The target is a pentatricopeptide repeat-containing protein from malvids, possibly a single domain of it: MVSRGCKPDSECYFTLIYYLCKGGDFETALSVCKESMEKNWVPSFGIMKSLVNGLAKASKVEEAKELIKQVKEKFSRNVELWNEVEAALPQ

The starting design was a 74-residue minibinder: PSEALEELMRVAEEFAKGKASFRALIKALVRYRKNGDLDTFIRVLERIRDEMRKQGRPTELIEFIIRILLRLAR

Predicted starting complex, target first:
């Protein structure tokens, strides 16, 4: 059991992912995002979409597709929205 | 020193004093990270951590950021 007041929580992870995406550091953002999901903390759809689109723009389309697959399978949220995002990725 | 480094130093001091939020610190760090090298970035955080320890302040959040960055540096 970890003290939530003194230890990084989901908000800390999401804040870091959000600002890394805004700064264009999508590889770092992906690494932090994977760690967050291992803890069962999924960022909002908006943050995740920004990360997915950023990866695609950085010529990492396969990583973006794999991330969509993982979030759909593990959390079963926003599946229709994720299908639209995946369909819009370059092929 | 660049403007981004000066802003980072200012925000970091306020964070160590409890006067700046974690969000403010991350925003400044990411701005500097984009324009500066990772080693300088990590050294700034380590200095803040050491100062917070001397003050008896909790360091878990700053240590989290340092851990993430050290992993990404290698």
């Amino acid at each position: 059991m970890v003290s939530r007041g003194c230890k990084p929580d989901s908000e800390c992870y999401f804040t870091l992912i959000y600002y890394l995406c805004k700064g264009g550091d999508f590889e770092t953002a992906l690494s932090v995002c994977k760690e967050s999901m291992e803890k069962n903390w999924v960022p909002s759809f908006g943050i995740m979409k920004s990360l997915v689109n950023g990866l695609a723009k950085a010529s990492k389309v396969e990583e973006a597709k794999e991330l969509i697959k993982q979030v759909k399978e593990k959390f079963s949220r926003n599946v229709e929205l994720w299908n639209e995002v995946e369909a819009a990725l370059p092929q | 020193p660049s403007e981004a480094l000066e802003e980072l130093m200012r925000v970091a001091e306020e964070f160590a004093k409890g006067k700046a939020s974690f969000r403010a610190l991350i925003k400044a760090l990411v701005r500097y990270r984009k324009n500066g090298d990772l080693d300088t970035f990590i050294r700034v955080l380590e200095r803040i951590r050491d100062e917070m320890r001397k003050q008896g302040r909790p360091t878990e959040l700053i240590e989290f950021i340092i851990r993430i960055l050290l992993r990404l540096a290698r």

The site on the target comprised helical residues C12, Y13, T15, L16, Y19, L20, G23, T28, V32 and E35, with loop residues G5 to P8 and D25. The binder faced it with helices 2 and 4. Every structure and binding effect described here was computed rather than measured. Each design was compared with the baseline, the best design up to that point.

## Design 1

With R23→K, the complex was predicted to hold as before. In binder helix 2, arginine had packed against target T15 and Y19 and hydrogen-bonded to Y19. Lysine kept only the packing, suggesting that the bond mattered little. The baseline stayed.

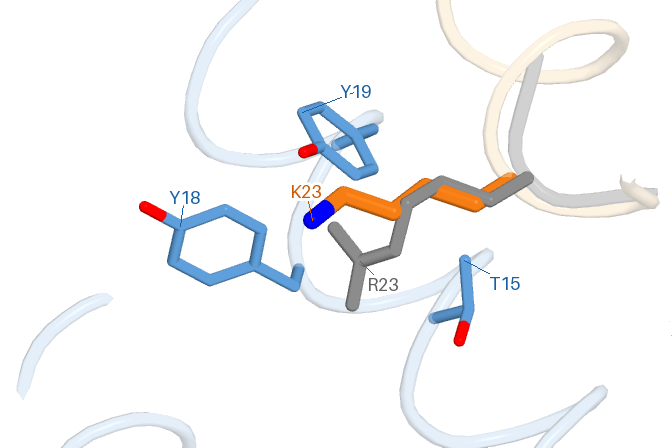
R23→K near target T15, Y18 and Y19, with the old side chain gray, the new one orange and target residues blue. These views use one predicted model apiece and draw its polar contacts as dashes; the text follows the consensus of the predictions, so the two can differ.

## Design 2

K27→H, K34→H, F64→L and R67→M made predicted binding worse. The lysines had touched target Y19 and G23, F64 had covered P8, Y13 and L16, and R67 had formed a salt bridge with E35. No reliable pose emerged, so blame could not be assigned, though methionine cannot replace that charge pair.

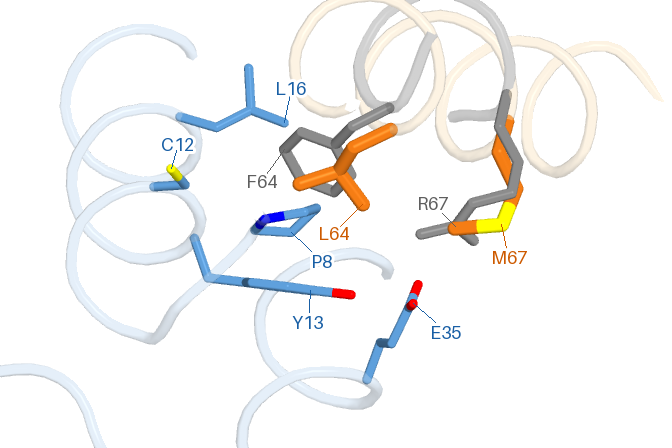
F64→L and R67→M near target P8, Y13, L16 and E35.

## Design 3

The R33→K variant's predicted affinity was maintained. Lysine preserved the salt bridge from helix 2 to target D25, so either positive side chain seemed adequate. The baseline kept arginine.

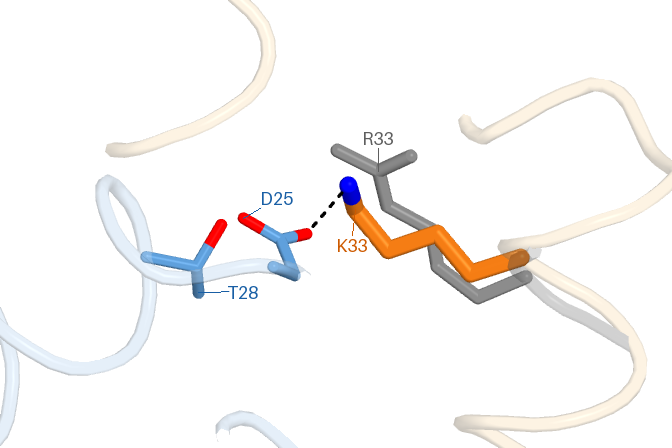
R33→K near target D25 and T28.

## Design 4

Owing to E60→F, R67→A, R71→H and L72→M, the modelled complex weakened. E60 had lain against target K7, L72 against T28, and both arginines had paired with E35. Removing those charges may have hurt, but the new pose was too uncertain to tell.

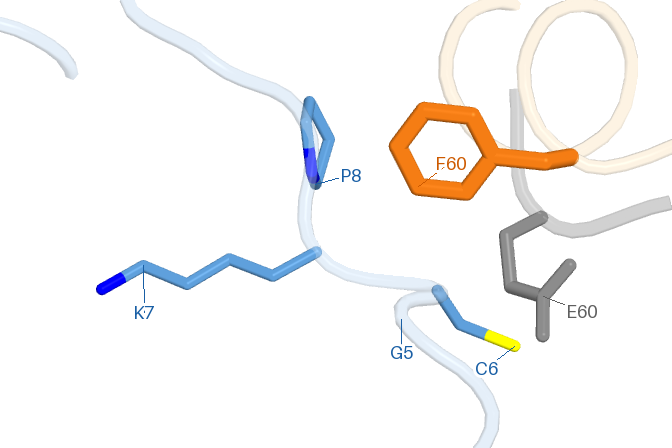
E60→F near target G5, C6, K7 and P8.

## Design 5

With I26→Y, R33→H, K34→L and L72→F, the binder was expected to bind worse. The original residues had contacted target T15, L16 and Y19 (I26), D25 (R33), G23 (K34) and T28 (L72). Crowding by tyrosine or loss of the D25 salt bridge could have contributed, but again there was no dependable pose.

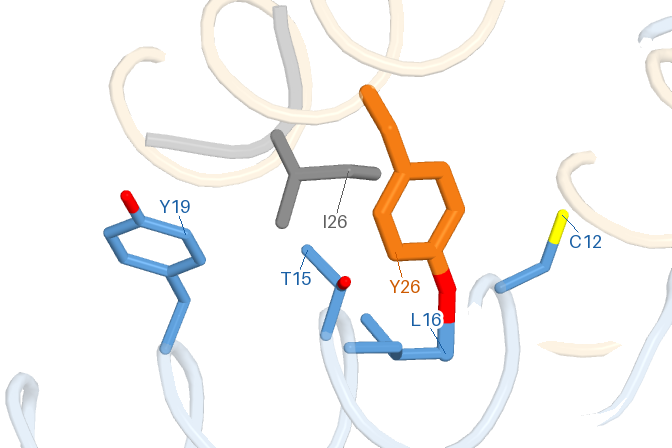
I26→Y near target C12, T15, L16 and Y19.

## Design 6

The L72→R variant's predicted affinity increased greatly. Leucine, in the loop after helix 4, had packed against target T28. Arginine made no lasting contact, while binder I68 newly reached target V32. The helix may have settled better, though the contacts hardly explained so large a gain. This became the baseline.

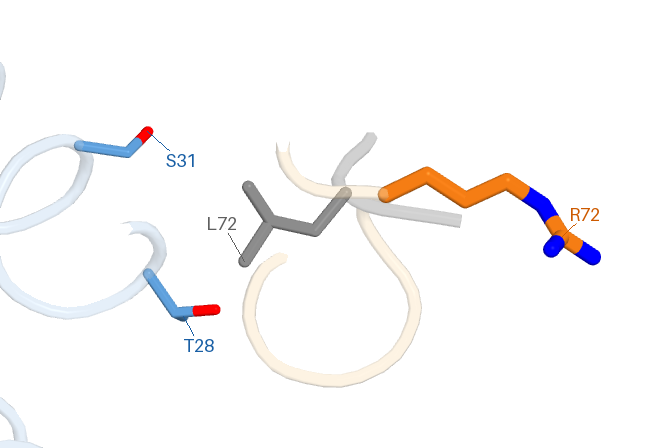
L72→R near target T28 and S31.

## Design 7

With L61→R, the complex was predicted to weaken sharply. Leucine in helix 4 had rested on target P8, whereas arginine touched C12 instead. Losing nonpolar contact with the proline ring may have been costly in this baseline, which kept leucine.

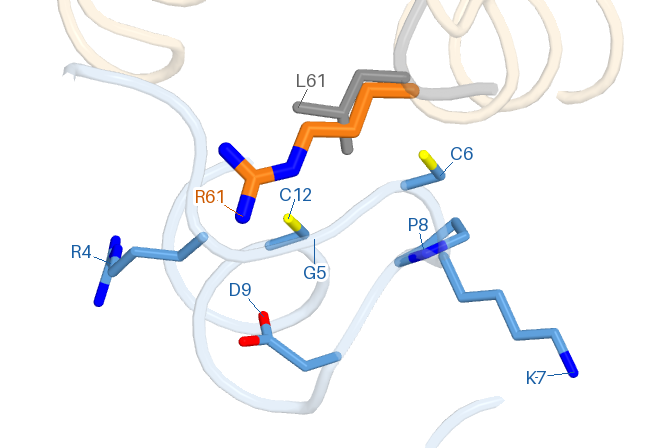
L61→R near target residues R4 to D9 and C12.

## Design 8

K17→H, R23→P and I26→V improved predicted binding. Position 17, in helix 1, stayed off the interface. P23 kept target T15 but gave up Y19 and its hydrogen bond, while V26 added T15 to isoleucine's contacts with L16 and Y19. Smaller side chains may have let helix 2 sit closer. All three were carried forward, their separate effects unknown.

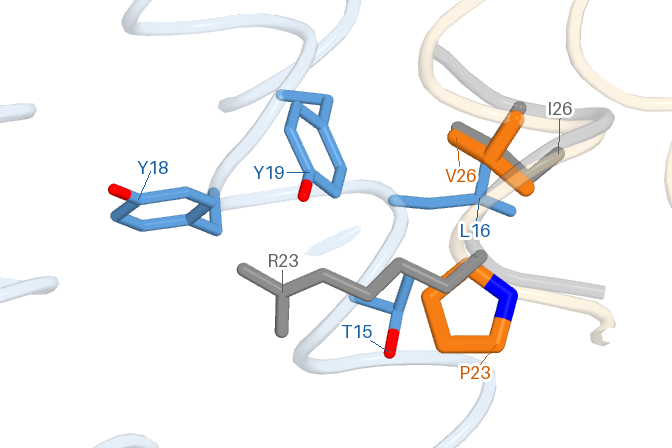
I26→V and R23→P near target T15, L16, Y18 and Y19.

## Design 9

The P58→Q variant's computed affinity fell steeply. Both residues touched target C6, so contacts did not explain the drop. Proline's rigid ring may have held the binder loop before helix 4 in a useful shape, and it stayed.

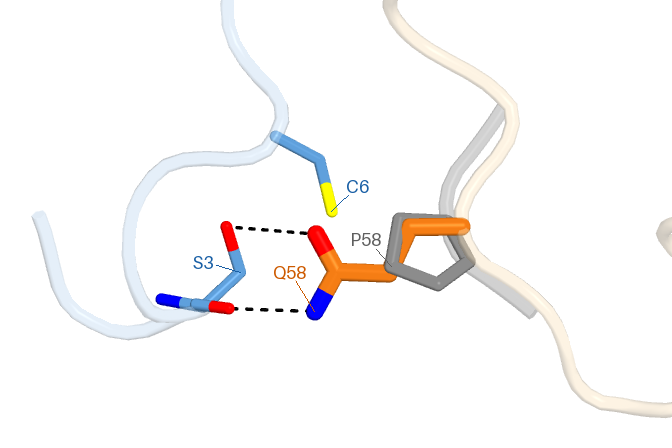
P58→Q near target S3 and C6.

## Design 10

Owing to K34→R, the modelled complex weakened. Lysine in helix 2 had only grazed target G23, and arginine packed against it more fully. The added contact offered no explanation for the loss, and the baseline was unchanged.

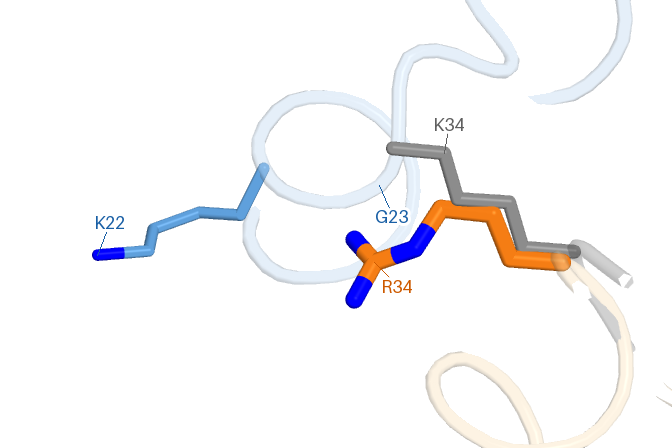
K34→R near target K22 and G23.

## Design 11

I62→L, F64→W and R71→K made predicted binding worse. Position 62 remained off the interface. Tryptophan kept phenylalanine's contacts with target P8, C12, Y13 and L16 and added a hydrogen bond to Y13, while K71 lost arginine's bond to S31. Binder L61 also reached C12, and R72 reached T28. These gains evidently did not offset the set's costs.

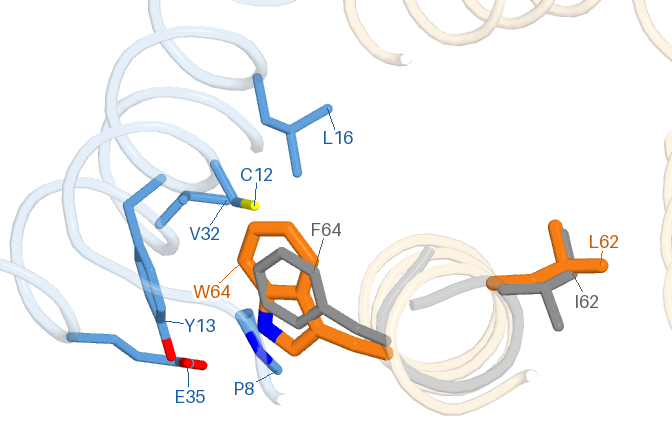
F64→W and I62→L with target P8, C12, Y13, L16, V32 and E35.

## Design 12

The K34→R, I42→R, E60→G and I65→L variant's predicted affinity increased. R34 still only brushed target G23, and position 42, in helix 3, made no steady contact. Glycine replaced glutamate's packing on C6 with light touches on C6 and P8. L65 newly met L16, and binder L61 gained C12.

Better nonpolar packing by helix 4 was a plausible cause, especially as K34→R alone had been unfavorable, but no edit could be singled out. All four entered the baseline.

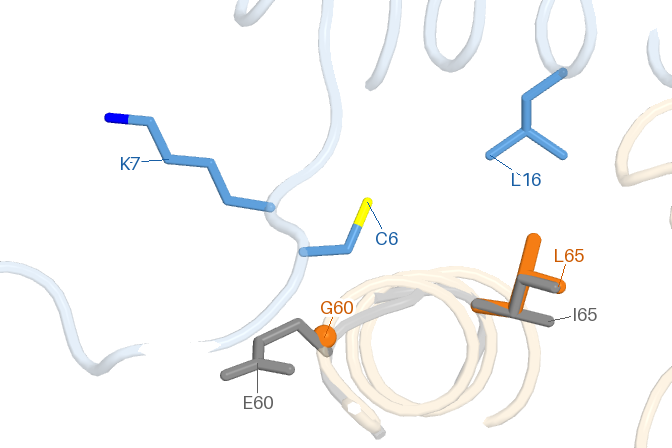
E60→G and I65→L near target C6, K7 and L16.

## Design 13

With K27→E, L61→R and R71→S, the complex was predicted to hold about as well as before. Position 27 kept target Y19, and position 71 had no steady contact either way. R61 retained C12 but lost P8, while binder L69 gained contact with L16. Unlike in design 7, arginine was tolerated, so its cost apparently depended on the surrounding residues. The baseline stayed.

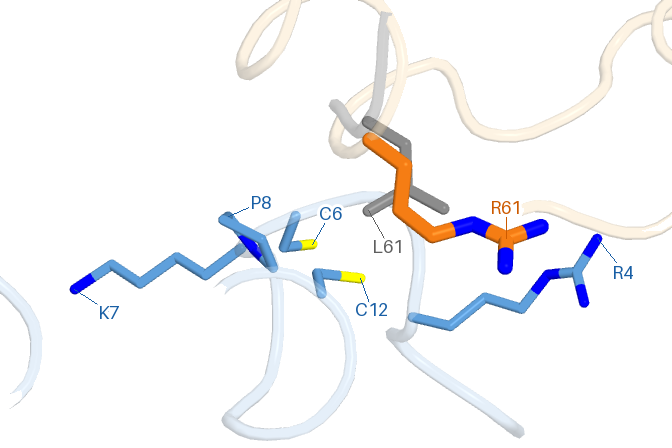
L61→R near target R4, C6, K7, P8 and C12.

## Design 14

V30→M, R34→V, G60→L and R67→E left the binder predicted to bind far worse. M30 kept target Y19 and L20, V34 packed on G23, and L60 moved onto K7. E67 lost the salt bridge to E35, a glutamate it would tend to repel. Binder P58 lost C6, and L61 and F64 lost C12. Charge reversal and added bulk were both plausible causes.

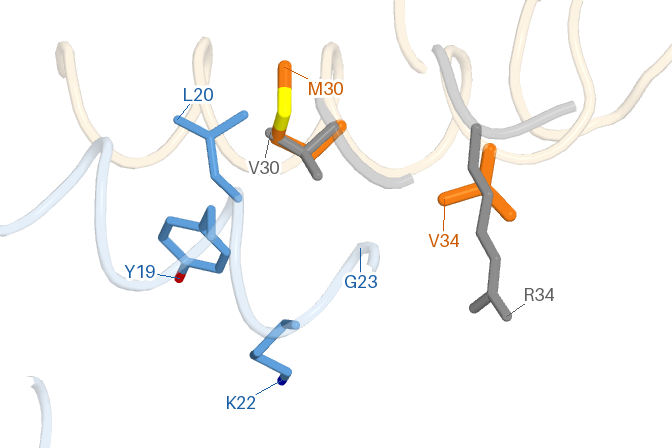
V30→M and R34→V near target Y19, L20, K22 and G23.

## Design 15

The K27→E variant's computed affinity was maintained. Glutamate lay against target Y19 just as lysine had, suggesting that charge mattered little at this spot on helix 2. The baseline kept lysine.

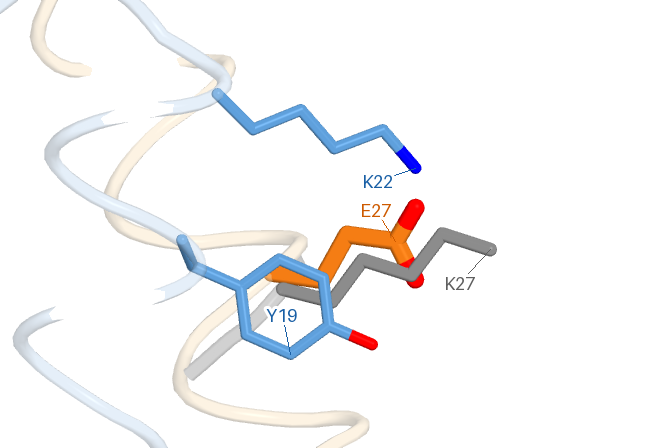
K27→E near target Y19 and K22.

## Design 16

Owing to L69→I, the modelled complex weakened greatly. Leucine in helix 4 had lightly touched target L16 and L20, and isoleucine lost both. Such faint contacts seemed too little to explain the drop. Isoleucine branches nearer the backbone and may also have disturbed the binder's own packing.

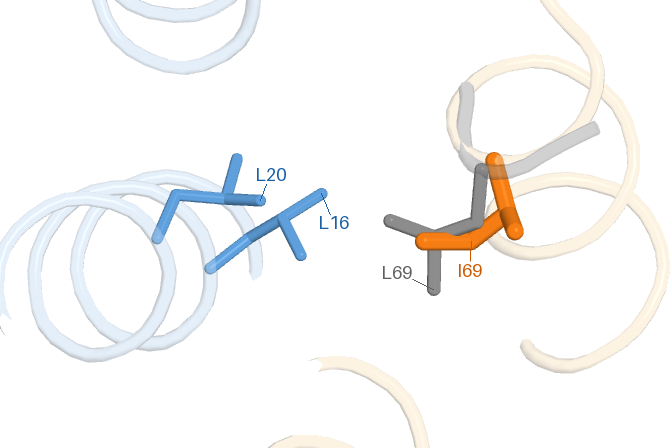
L69→I near target L16 and L20.

## Design 17

V26→L, R34→Q, F64→I and L69→M made predicted binding much worse. L26 traded target T15 for L20, I64 added V32 to phenylalanine's contacts, and Q34 and M69 lost their predecessors' light touches. The pose shifted: binder F22 moved from C12 to L16, P23 moved from T15 to Y19, K27 left Y19, and R33 hydrogen-bonded to T28. The reshaped nonpolar face apparently fitted less well.

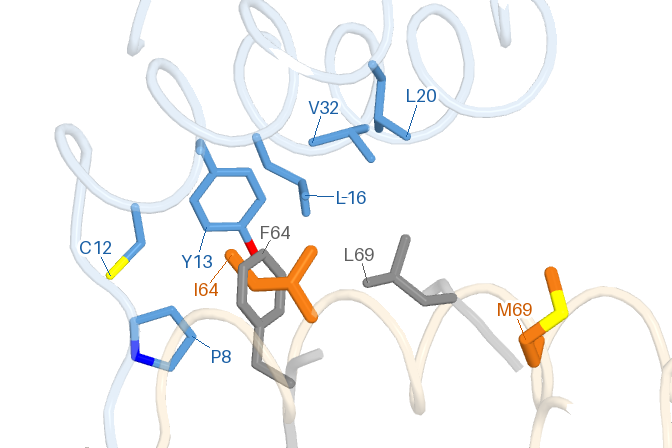
F64→I and L69→M near target P8, C12, Y13, L16, L20 and V32.

## Design 18

The P23→F, V26→I, K27→F and V30→Y variant's predicted affinity decreased sharply. F23 added target E11 and F27 kept Y19, but I26 lost L16 and Y30 exchanged L20 for K22. Binder F22 also lost T15, and L61 and F64 lost C12. The combined bulk on helix 2 may have propped the binder away from the target's leucines.

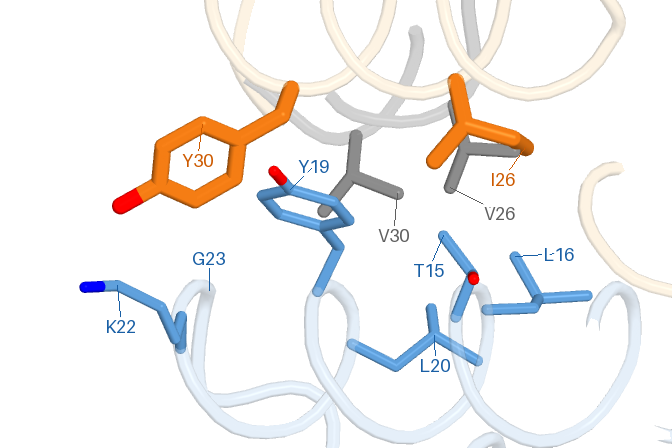
V26→I and V30→Y near target T15, L16, Y19, L20, K22 and G23.

## Design 19

With K27→W, the complex was expected to hold as before. Tryptophan kept lysine's contact with target Y19 and added K22 and G23. This position seemed to have room for a large ring without benefiting from one, and the baseline stayed.

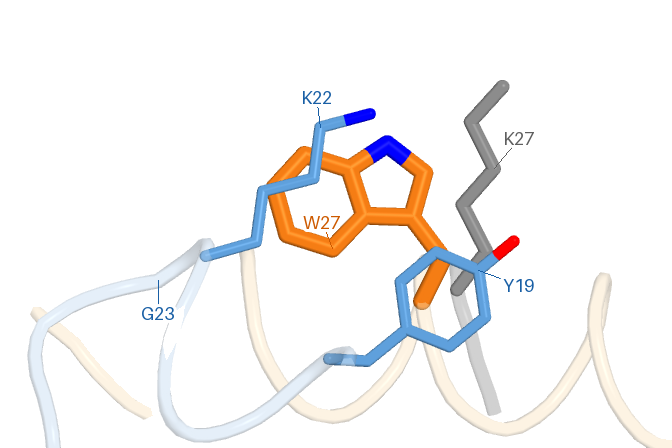
K27→W near target Y19, K22 and G23.

## The final design

Design 12 was the best overall, with a confidently modelled interface and far better predicted binding than the start. It carried K17→H, R23→P, I26→V, K34→R, I42→R, E60→G, I65→L and L72→R.

Its sequence was: PSEALEELMRVAEEFAHGKASFPALVKALVRYRRNGDLDTFRRVLERIRDEMRKQGRPTGLIEFLIRILLRRAR

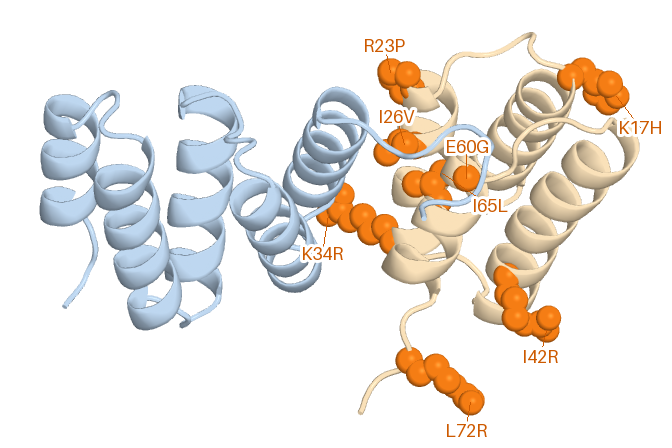
The final complex, with the target pale blue, the binder pale orange and side chains that differ from the start as orange spheres.

## What this target wants

The predictions favored close, largely nonpolar packing over target P8, C12, T15, L16, Y19 and L20. Binder helix 2 supplied aromatic F22 and compact P23, V26 and V30. Helix 4 supplied aromatic F64 and aliphatic L61, L65 and I68. At the edges, positive residues met the target's acids, with arginine or lysine at 33 for D25 and arginine at 67 for E35.

Single edits supported proline at 58, leucine at 69 and arginine over leucine at 72, whereas position 27 accepted either charge or a large ring. The predictions argued against replacing P58 with glutamine or L69 with isoleucine, and made arginine at 61 a risk. Less certainly, since these edits came in groups, they disfavored crowding helix 2, replacing F64 and removing the positive charge at 67. Extra contacts alone were no guide to better predicted binding.